A nanobody against a helical surface of a DUF7041 domain

The surface that this nanobody covers is made of short stretches of helix and a proline-containing loop, where leucines lie among polar and acidic side chains. It belongs to a DUF7041 domain-containing protein from Bilateria. The structures and the direction of every change in binding are computed, and none has been checked by experiment.

The target sequence is MHAVALKLPEFWQEHAAVWFAQAEAQFALRGITQEDTKYFYVVAALNSSTASRVLSLLQDPPEDDKYLALKQLLLETFELSEPERARKLLTLPGWGILNRRS

The starting nanobody is QVQLQESGGGLVQAGDSLRLSCAASGRSFRLYAMGWFRQAPGKEREFVAASTKKTTYADSVKGRFTISRNNAKNTVYLQMNSLKPEDTAVYYCVARNLYTGPGEFSEADAWYWGQGTQVTVSS

This is the structural model for those sequences.
Amino acid sequence: MHAVALKLPEFWQEHAAVWFAQAEAQFALRGITQEDTKYFYVVAALNSSTASRVLSLLQDPPEDDKYLALKQLLLETFELSEPERARKLLTLPGWGILNRRS
Amino acid sequence: QVQLQESGGGLVQAGDSLRLSCAASGRSFRLYAMGWFRQAPGKEREFVAASTKKTTYADSVKGRFTISRNNAKNTVYLQMNSLKPEDTAVYYCVARNLYTGPGEFSEADAWYWGQGTQVTVSS
């Protein structure tokens, strides 16, 4: 018996959390539970721009929890909250921002 | 996202020891590089110690401070021995994804920061 092929849509940098919610629904519908299997489906959905942002993981993935590691990295890279980003910017040496529009 | 809460700060005398703790909330703690920065009044924040694949320390604290972590408890520790008045500062627990940078700890990286805990070392 051949499994029905799954191809995820290309990763959505601007909607990373929604993209993962949809990818996980597809995994659930097909009974895909293995970390390595989910990892490779996500890797196959990255364009070159996204892949270069996470290259360090792609070149040296952890032995376990590959999907969790990649998901976490993509979400942090593209879904960092405005308060967390603002706090990091304000703590940099020599920061002189008087006002920031959000 | 991860939230960090430091504890264990206080007032001590020179030569004393303190152990700071940092509890992290959120999933995947073991996939984070954890570290400590400090800021004395009127000075820039400075790196203290990091726990990544290895431990690294600022020169000013080597041999006196030890960073450790317990992934099962989502906690990182800073054991501070032989404290000096110059160690007086607010100490911040920090985290970043293990894969977002070259492995050196830099304040310019995208860090998650705790609220800080005051350490005061009297002479």

Residues are numbered sequentially along each chain, not by an antibody scheme. At the start, the binder's CDR1 loop places S28 on target L68 and L31 on target A69, while R30 forms a salt bridge with target D65 and Y32 a hydrogen bond with target Q72. In CDR2, K53 pairs with target D60. In CDR3, Y99 lies against target S56, L57 and L73, and both N97 and Y112 meet target E76. All mutations are in the binder, and each design is compared with the parent, the best design up to that point.

Y32F+Y99N+A108Y is predicted to be very harmful. No reliable pose emerges, so only the old contacts can guide an explanation. F32 lacks the hydroxyl available to bond with target Q72, and N99 offers a small amide where a ring covered two target leucines. Either loss could matter, as could the added bulk at 108, previously without a steady contact.

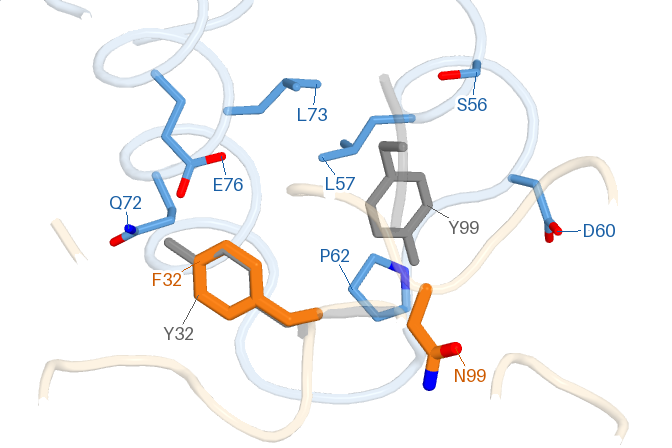
Y99N and Y32F laid onto the parent's pose near target S56, L57, Q72 and L73, with old side chains gray, new ones orange and target residues blue. Dashes in these pictures mark polar contacts in a single prediction; the description keeps to bonds found in a majority of the models.

R30E+Y99D is also predicted to be very harmful, and again the binder cannot be placed with confidence. E30 reverses the charge that paired with target D65, while D99 brings a carboxylate to a leucine patch near target D60. Repulsion and the cost of burying a charge are both plausible causes.

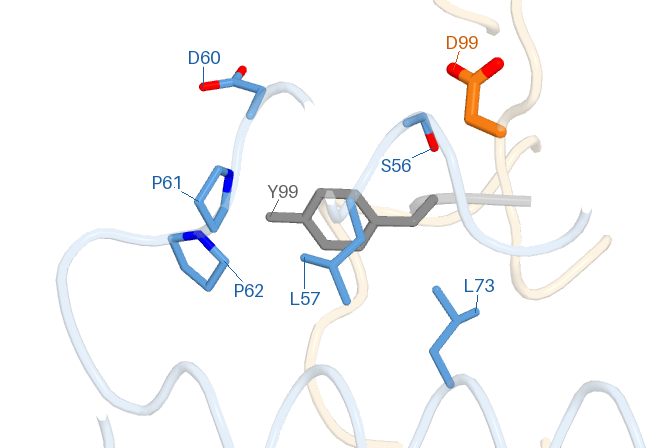
Y99D beside target S56, L57, D60 and L73.

S28T+Y99W is predicted to be helpful and becomes the parent. T28 rests on target L68 as serine did. In a shifted pose, W99 keeps the backbone hydrogen bond to target S56 and the packing on L57 and L73, extends to P62 and A69, and bonds to the backbone of D60. The broad indole, with its NH donor, seems to suit this site, although its effect is not separated from that of T28.

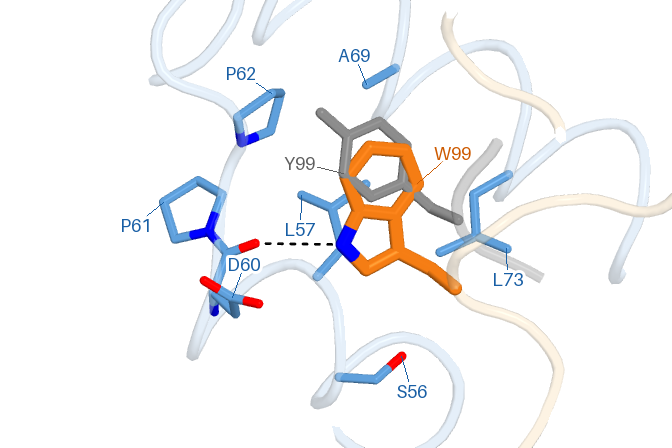
Y99W among target S56, L57, D60, P62, A69 and L73.

For T100M+W111L the prediction is again helpful, and both mutations are carried forward. T100 only grazed target L73, whereas the longer, flexible methionine lies on L73 and E76. W111 had no stable contact, but as the pose adjusts, L111 settles against target E76 and R85. Charged side chains have hydrocarbon stems, and covering them may contribute to the gain.

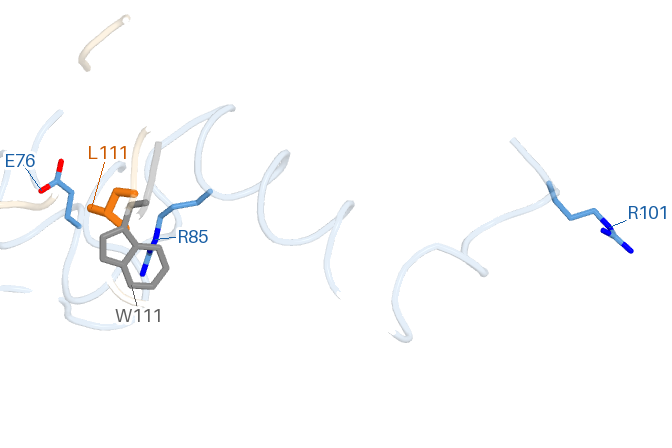
W111L near target E76 and R85.

N97V+A110W is predicted to do great harm. Valine packs on target Q72, L73 and E76 and makes a backbone hydrogen bond to E76, but it has no amide to offer the carboxylate. The pose moves, binder Y32 loses its hold on E76, and W110 finds no steady partner where alanine brushed target K88. New CDR1 contacts with target D65 and P62 apparently cannot make up for the disturbance around E76.

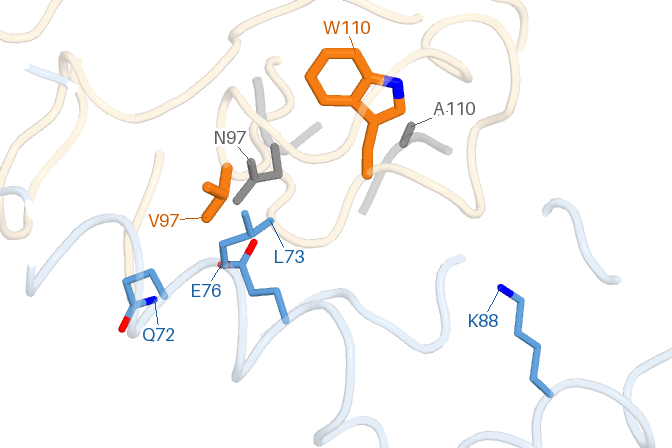
N97V and A110W with target Q72, L73, E76 and K88.

L98I+W99Y+P102S is predicted to be helpful and gives the next parent. The restored tyrosine gives up target P62 and A69 but retains S56, L57, L73 and the bond to the D60 backbone. Binder Y112 gains packing on target E76, while L31 leaves target L68 and K53 loses its salt bridge. Neither 98 nor 102 touches the target steadily, so the contacts do not explain the gain well; a change in loop shape is one possibility.

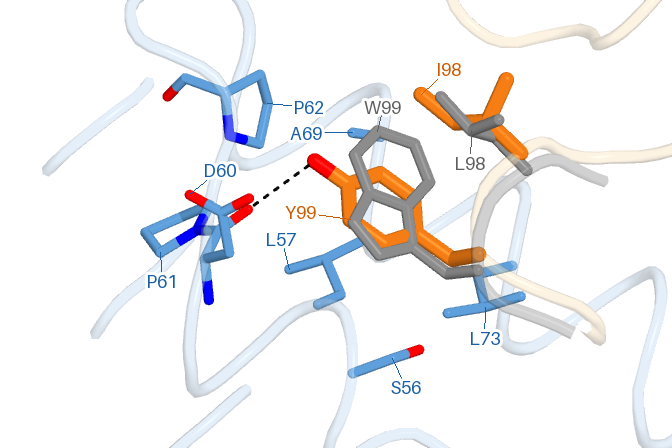
W99Y and L98I, with target S56, L57, D60, P62 and L73.

With Y99L+A108W+A110D+L111Y, the predicted effect is very harmful, and no dependable pose remains. Leucine keeps position 99 hydrophobic but has neither the flat ring nor a donor for the target D60 backbone. The other mutations add bulk and charge to a stretch that met target K88 and E76, so the cause cannot be narrowed to one residue.

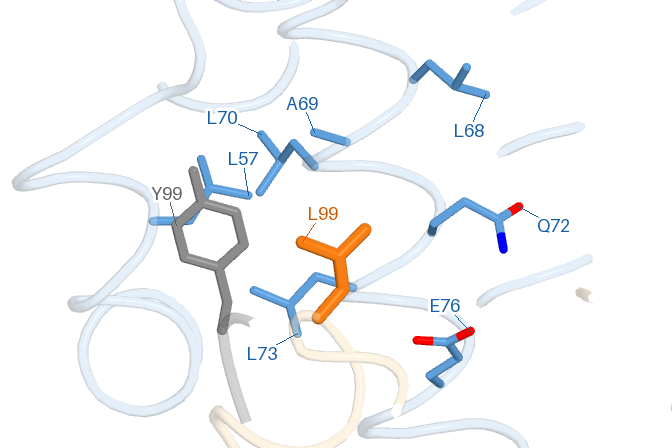
Y99L laid onto the parent's pose near target L57, A69 and L73.

T28K+R30K+Y32H+L111E is predicted to be strongly harmful. K30 preserves the salt bridge to target D65, and binder K53 regains target D60, but K28 scarcely reaches target L68. The shorter H32 loses the tyrosine's hydrogen bonds to target Q72 and E76. E111 puts a negative charge next to E76, from which binder Y112 also lifts away. The damage probably centres on this glutamate.

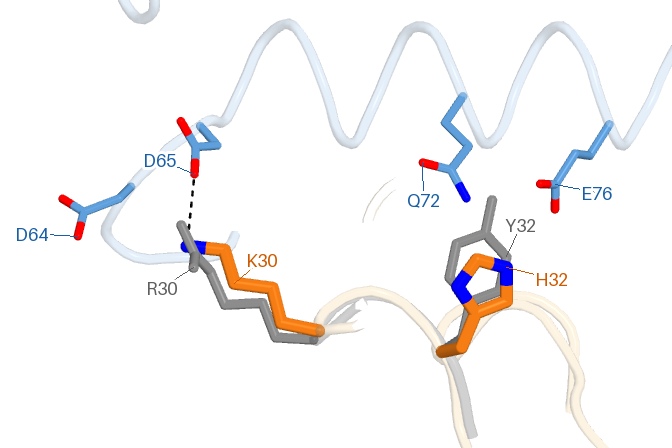
R30K and Y32H with target D65, Q72 and E76.

Great harm is likewise predicted for T28D+L31F+Y32G+L111A. The binder adopts a different pose, in which D28 makes a backbone hydrogen bond to target Q72 and F31 spreads over target D65, L68 and A69. G32 and A111 make no lasting contact. Stripping away two side chains that met target E76 may remove support for the earlier orientation.

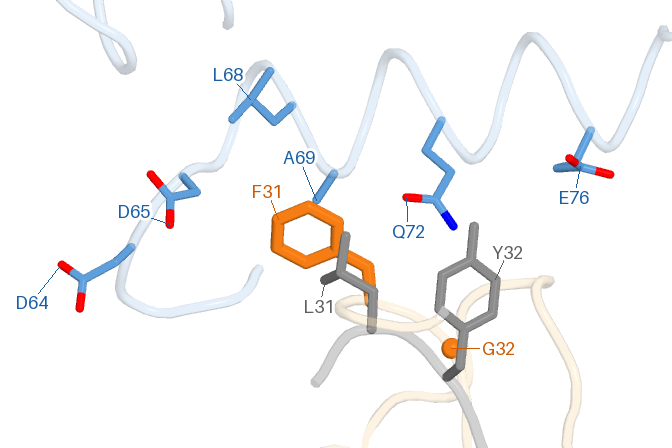
L31F and Y32G with target D65, L68, A69, Q72 and E76.

T28I+M100I is predicted to be harmless but no help, so the parent stays. Despite a shift in pose, I28 covers target L68 and I100 covers target L73, as their predecessors did. These contacts seem to need some nonpolar surface more than one exact shape.

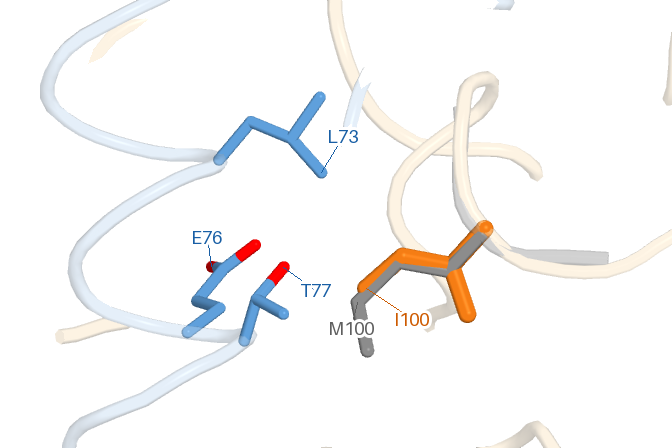
M100I beside target L73, E76 and T77.

Y99N+Y112L is predicted to be very harmful and leaves the binder without a credible pose. One tyrosine joined the target's leucine patch to its D60 backbone, and the other both packed on and hydrogen-bonded to target E76. Asparagine keeps only polarity and leucine only hydrophobicity, so each probably does just part of the job.

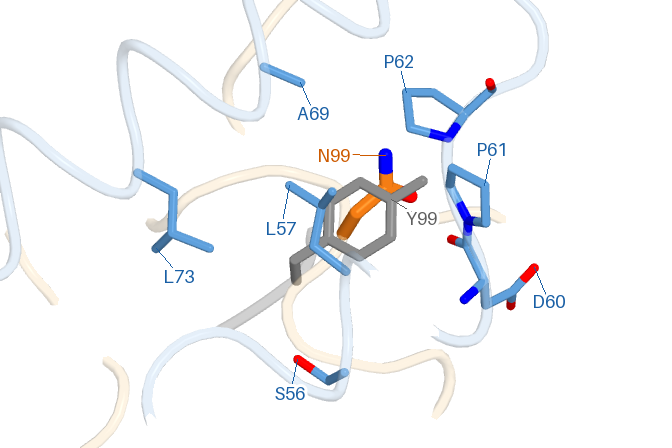
Y99N near target S56, L57, D60 and L73.

The prediction for M100Y+S106T+L111D is also very harmful. Y100 still packs on target L73 in a shifted pose, and position 106 stays clear of the target. D111, like E111 before it, replaces packing on target E76 with a neighbouring like charge. Repulsion is the simplest reading, though the larger ring at 100 may contribute.

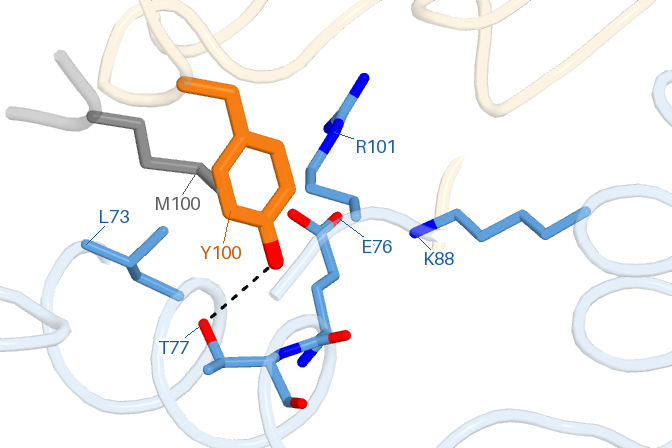
M100Y near target L73, E76 and T77.

Y99Q+L111I is predicted to cause severe harm. Glutamine hydrogen-bonds to target S56 and touches L73, but loses L57 and the D60 backbone. The pose shifts, and I111, branched closer to the main chain than leucine, no longer holds target E76. A flexible amide appears to be a poor stand-in for the ring, although the loss at 111 may share the blame.

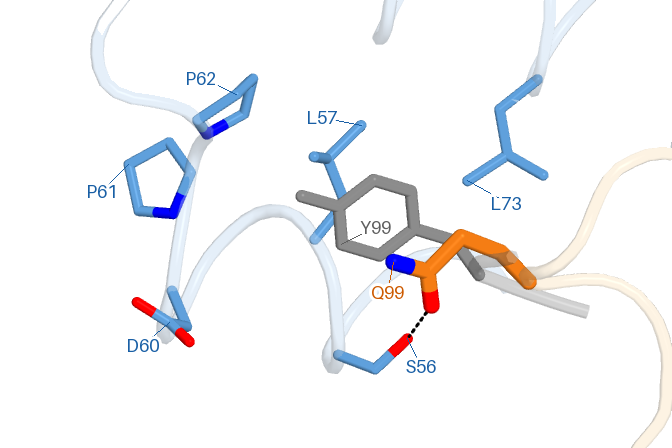
Y99Q with target S56, L57, D60 and L73.

R30K+T52D+T56Y+F105I is predicted to be helpful, and all four mutations pass into the parent. The pose shifts and K30 gives up the salt bridge to target D65, while binder positions 52, 56 and 105 have no steady target contact before or after. These contacts do not account for the gain, but they suggest that the salt bridge is dispensable.

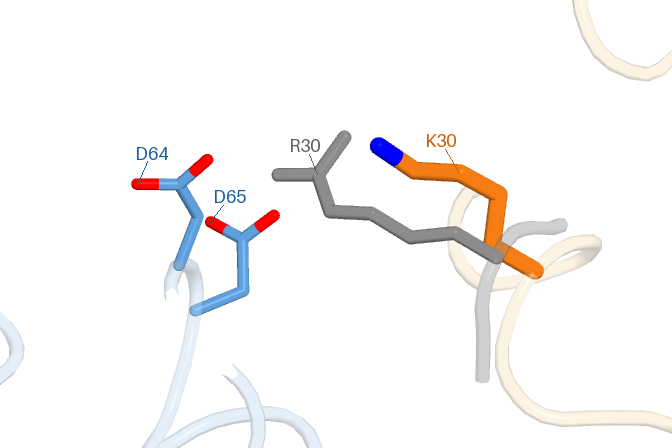
R30K near target D64 and D65.

N97Q+L111Q is predicted to be very harmful. Q97 keeps the amide yet loses the hydrogen bond to target E76, and Q111 only skims that residue. Binder Y32 also loses its bond to target Q72, and binder Y112 its packing on E76. One extra methylene at 97 may be enough to unsettle this closely fitted group.

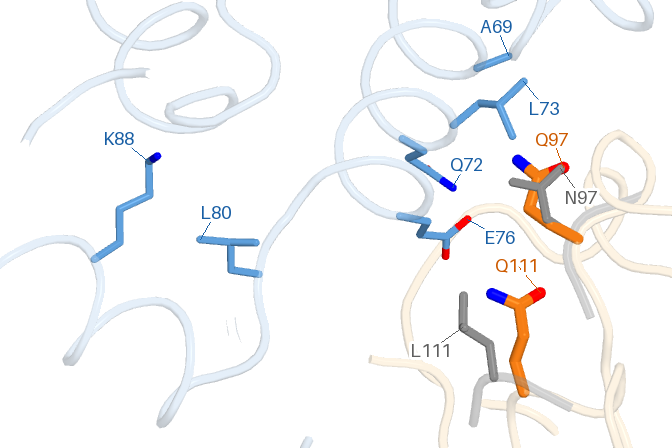
N97Q and L111Q around target Q72, L73 and E76.

R27Y+L31I+Y99F is predicted to be harmful, though less severely. Y27 gains packing on target L68 and Q72, and I31 adds Q72 to its contact with A69, but binder T28 leaves L68 as the pose moves. F99 preserves the contacts with target S56, L57 and L73 while losing the bond to the D60 backbone. This suggests that the ring does much of the work and the hydroxyl adds to it, although the CDR1 changes blur the comparison.

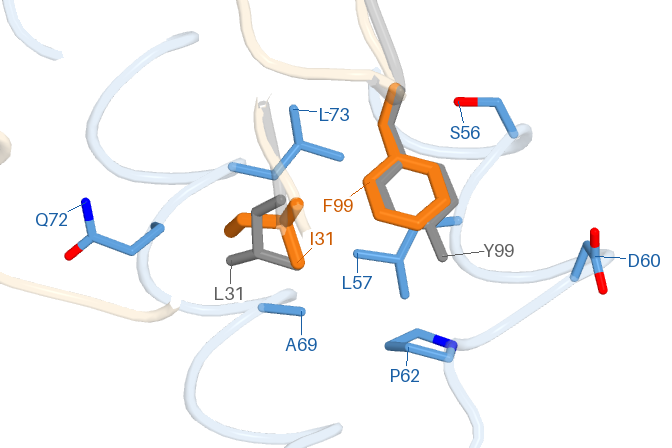
Y99F and L31I with target S56, L57, D60, A69 and L73.

For N97L+Y99L+E107L+A108D, the predicted harm is great, and no pose is trustworthy. The design removes both the amide that bonded to target E76 and the ring on the leucine patch, either of which could explain the result. It also alters binder E107, which grazed target T91, and A108, which made a backbone hydrogen bond to target K88.

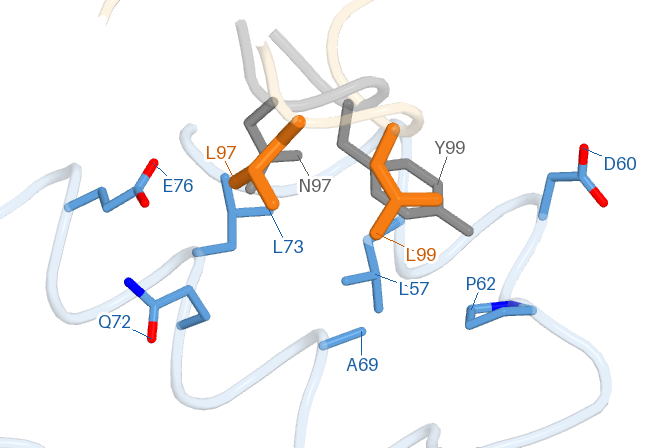
Y99L and N97L with target L57, D60, L73 and E76.

Y32R+Y112P is predicted to be very harmful, again without a settled pose. Both tyrosines packed on and bonded to target E76. Arginine could in principle pair with a glutamate, but it lacks the ring, and proline loses the hydroxyl while constraining the backbone. Opposite charge does not appear to make up for losing the pair.

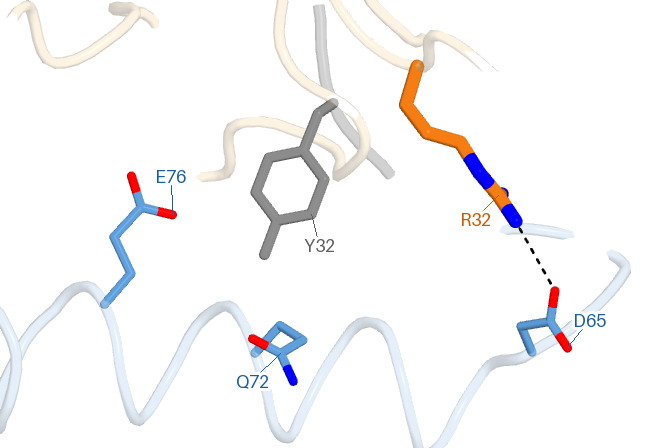
Y32R near target D65, Q72 and E76.

R27N+L31F+Y99W+L111T is predicted to be neutral, and the parent is retained. N27 remains at the fringe of target L68, F31 adds L68 to its contact with target A69, and W99 again reaches target P62 and A69 while keeping the D60 backbone bond. T111 has little contact with target E76. Gains and losses may cancel, or these positions may simply tolerate the changes.

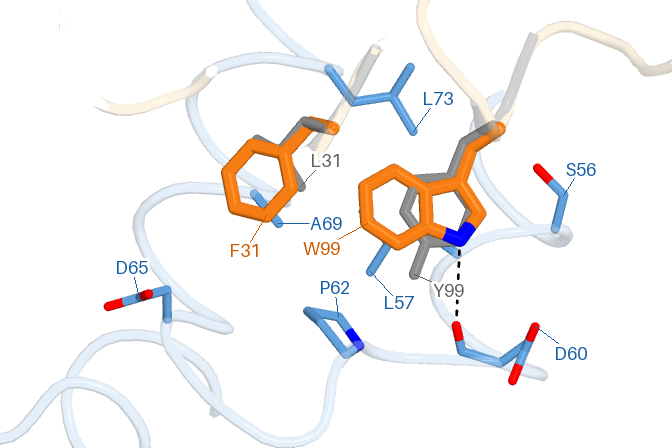
Y99W and L31F with target L57, D60, P62, A69 and L73.

The best design overall carries S28T+R30K+T52D+T56Y+L98I+T100M+P102S+F105I+W111L, with tyrosine back at 99. It is predicted to bind far better than the start, and its interface is modelled with confidence.

Its sequence is QVQLQESGGGLVQAGDSLRLSCAASGRTFKLYAMGWFRQAPGKEREFVAASDKKTYYADSVKGRFTISRNNAKNTVYLQMNSLKPEDTAVYYCVARNIYMGSGEISEADALYWGQGTQVTVSS

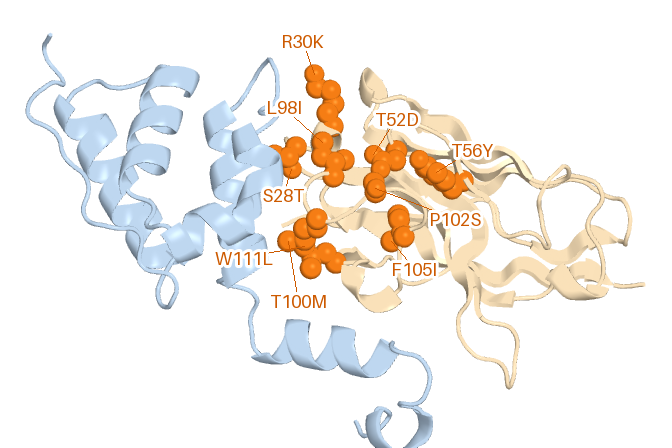
The final complex, with the target pale blue, the binder pale orange and side chains that differ from the start as orange spheres.

The predictions favor a binder that holds two neighbouring sites, with the caution that no mutation is tested alone. On target S56, L57 and L73, they favor tyrosine or tryptophan at binder position 99, an aromatic ring that can also donate a hydrogen bond to the target D60 backbone. Around target E76, they favor Y32, N97 and Y112 as neutral hydrogen-bonding partners, with Y32 also reaching target Q72. Leucine at 111 packs on the same glutamate, though threonine is tolerated in one combination.

The supporting positions allow more freedom: methionine or isoleucine at 100 on target L73, threonine or isoleucine at 28 on target L68, and leucine or perhaps phenylalanine at 31 on target A69. The salt bridges to target D60 and D65 appear optional. The predictions argue against nonaromatic residues at 99, acidic residues at 111, and replacement of Y32, N97 or Y112, even by the close relatives tried at 32 and 97.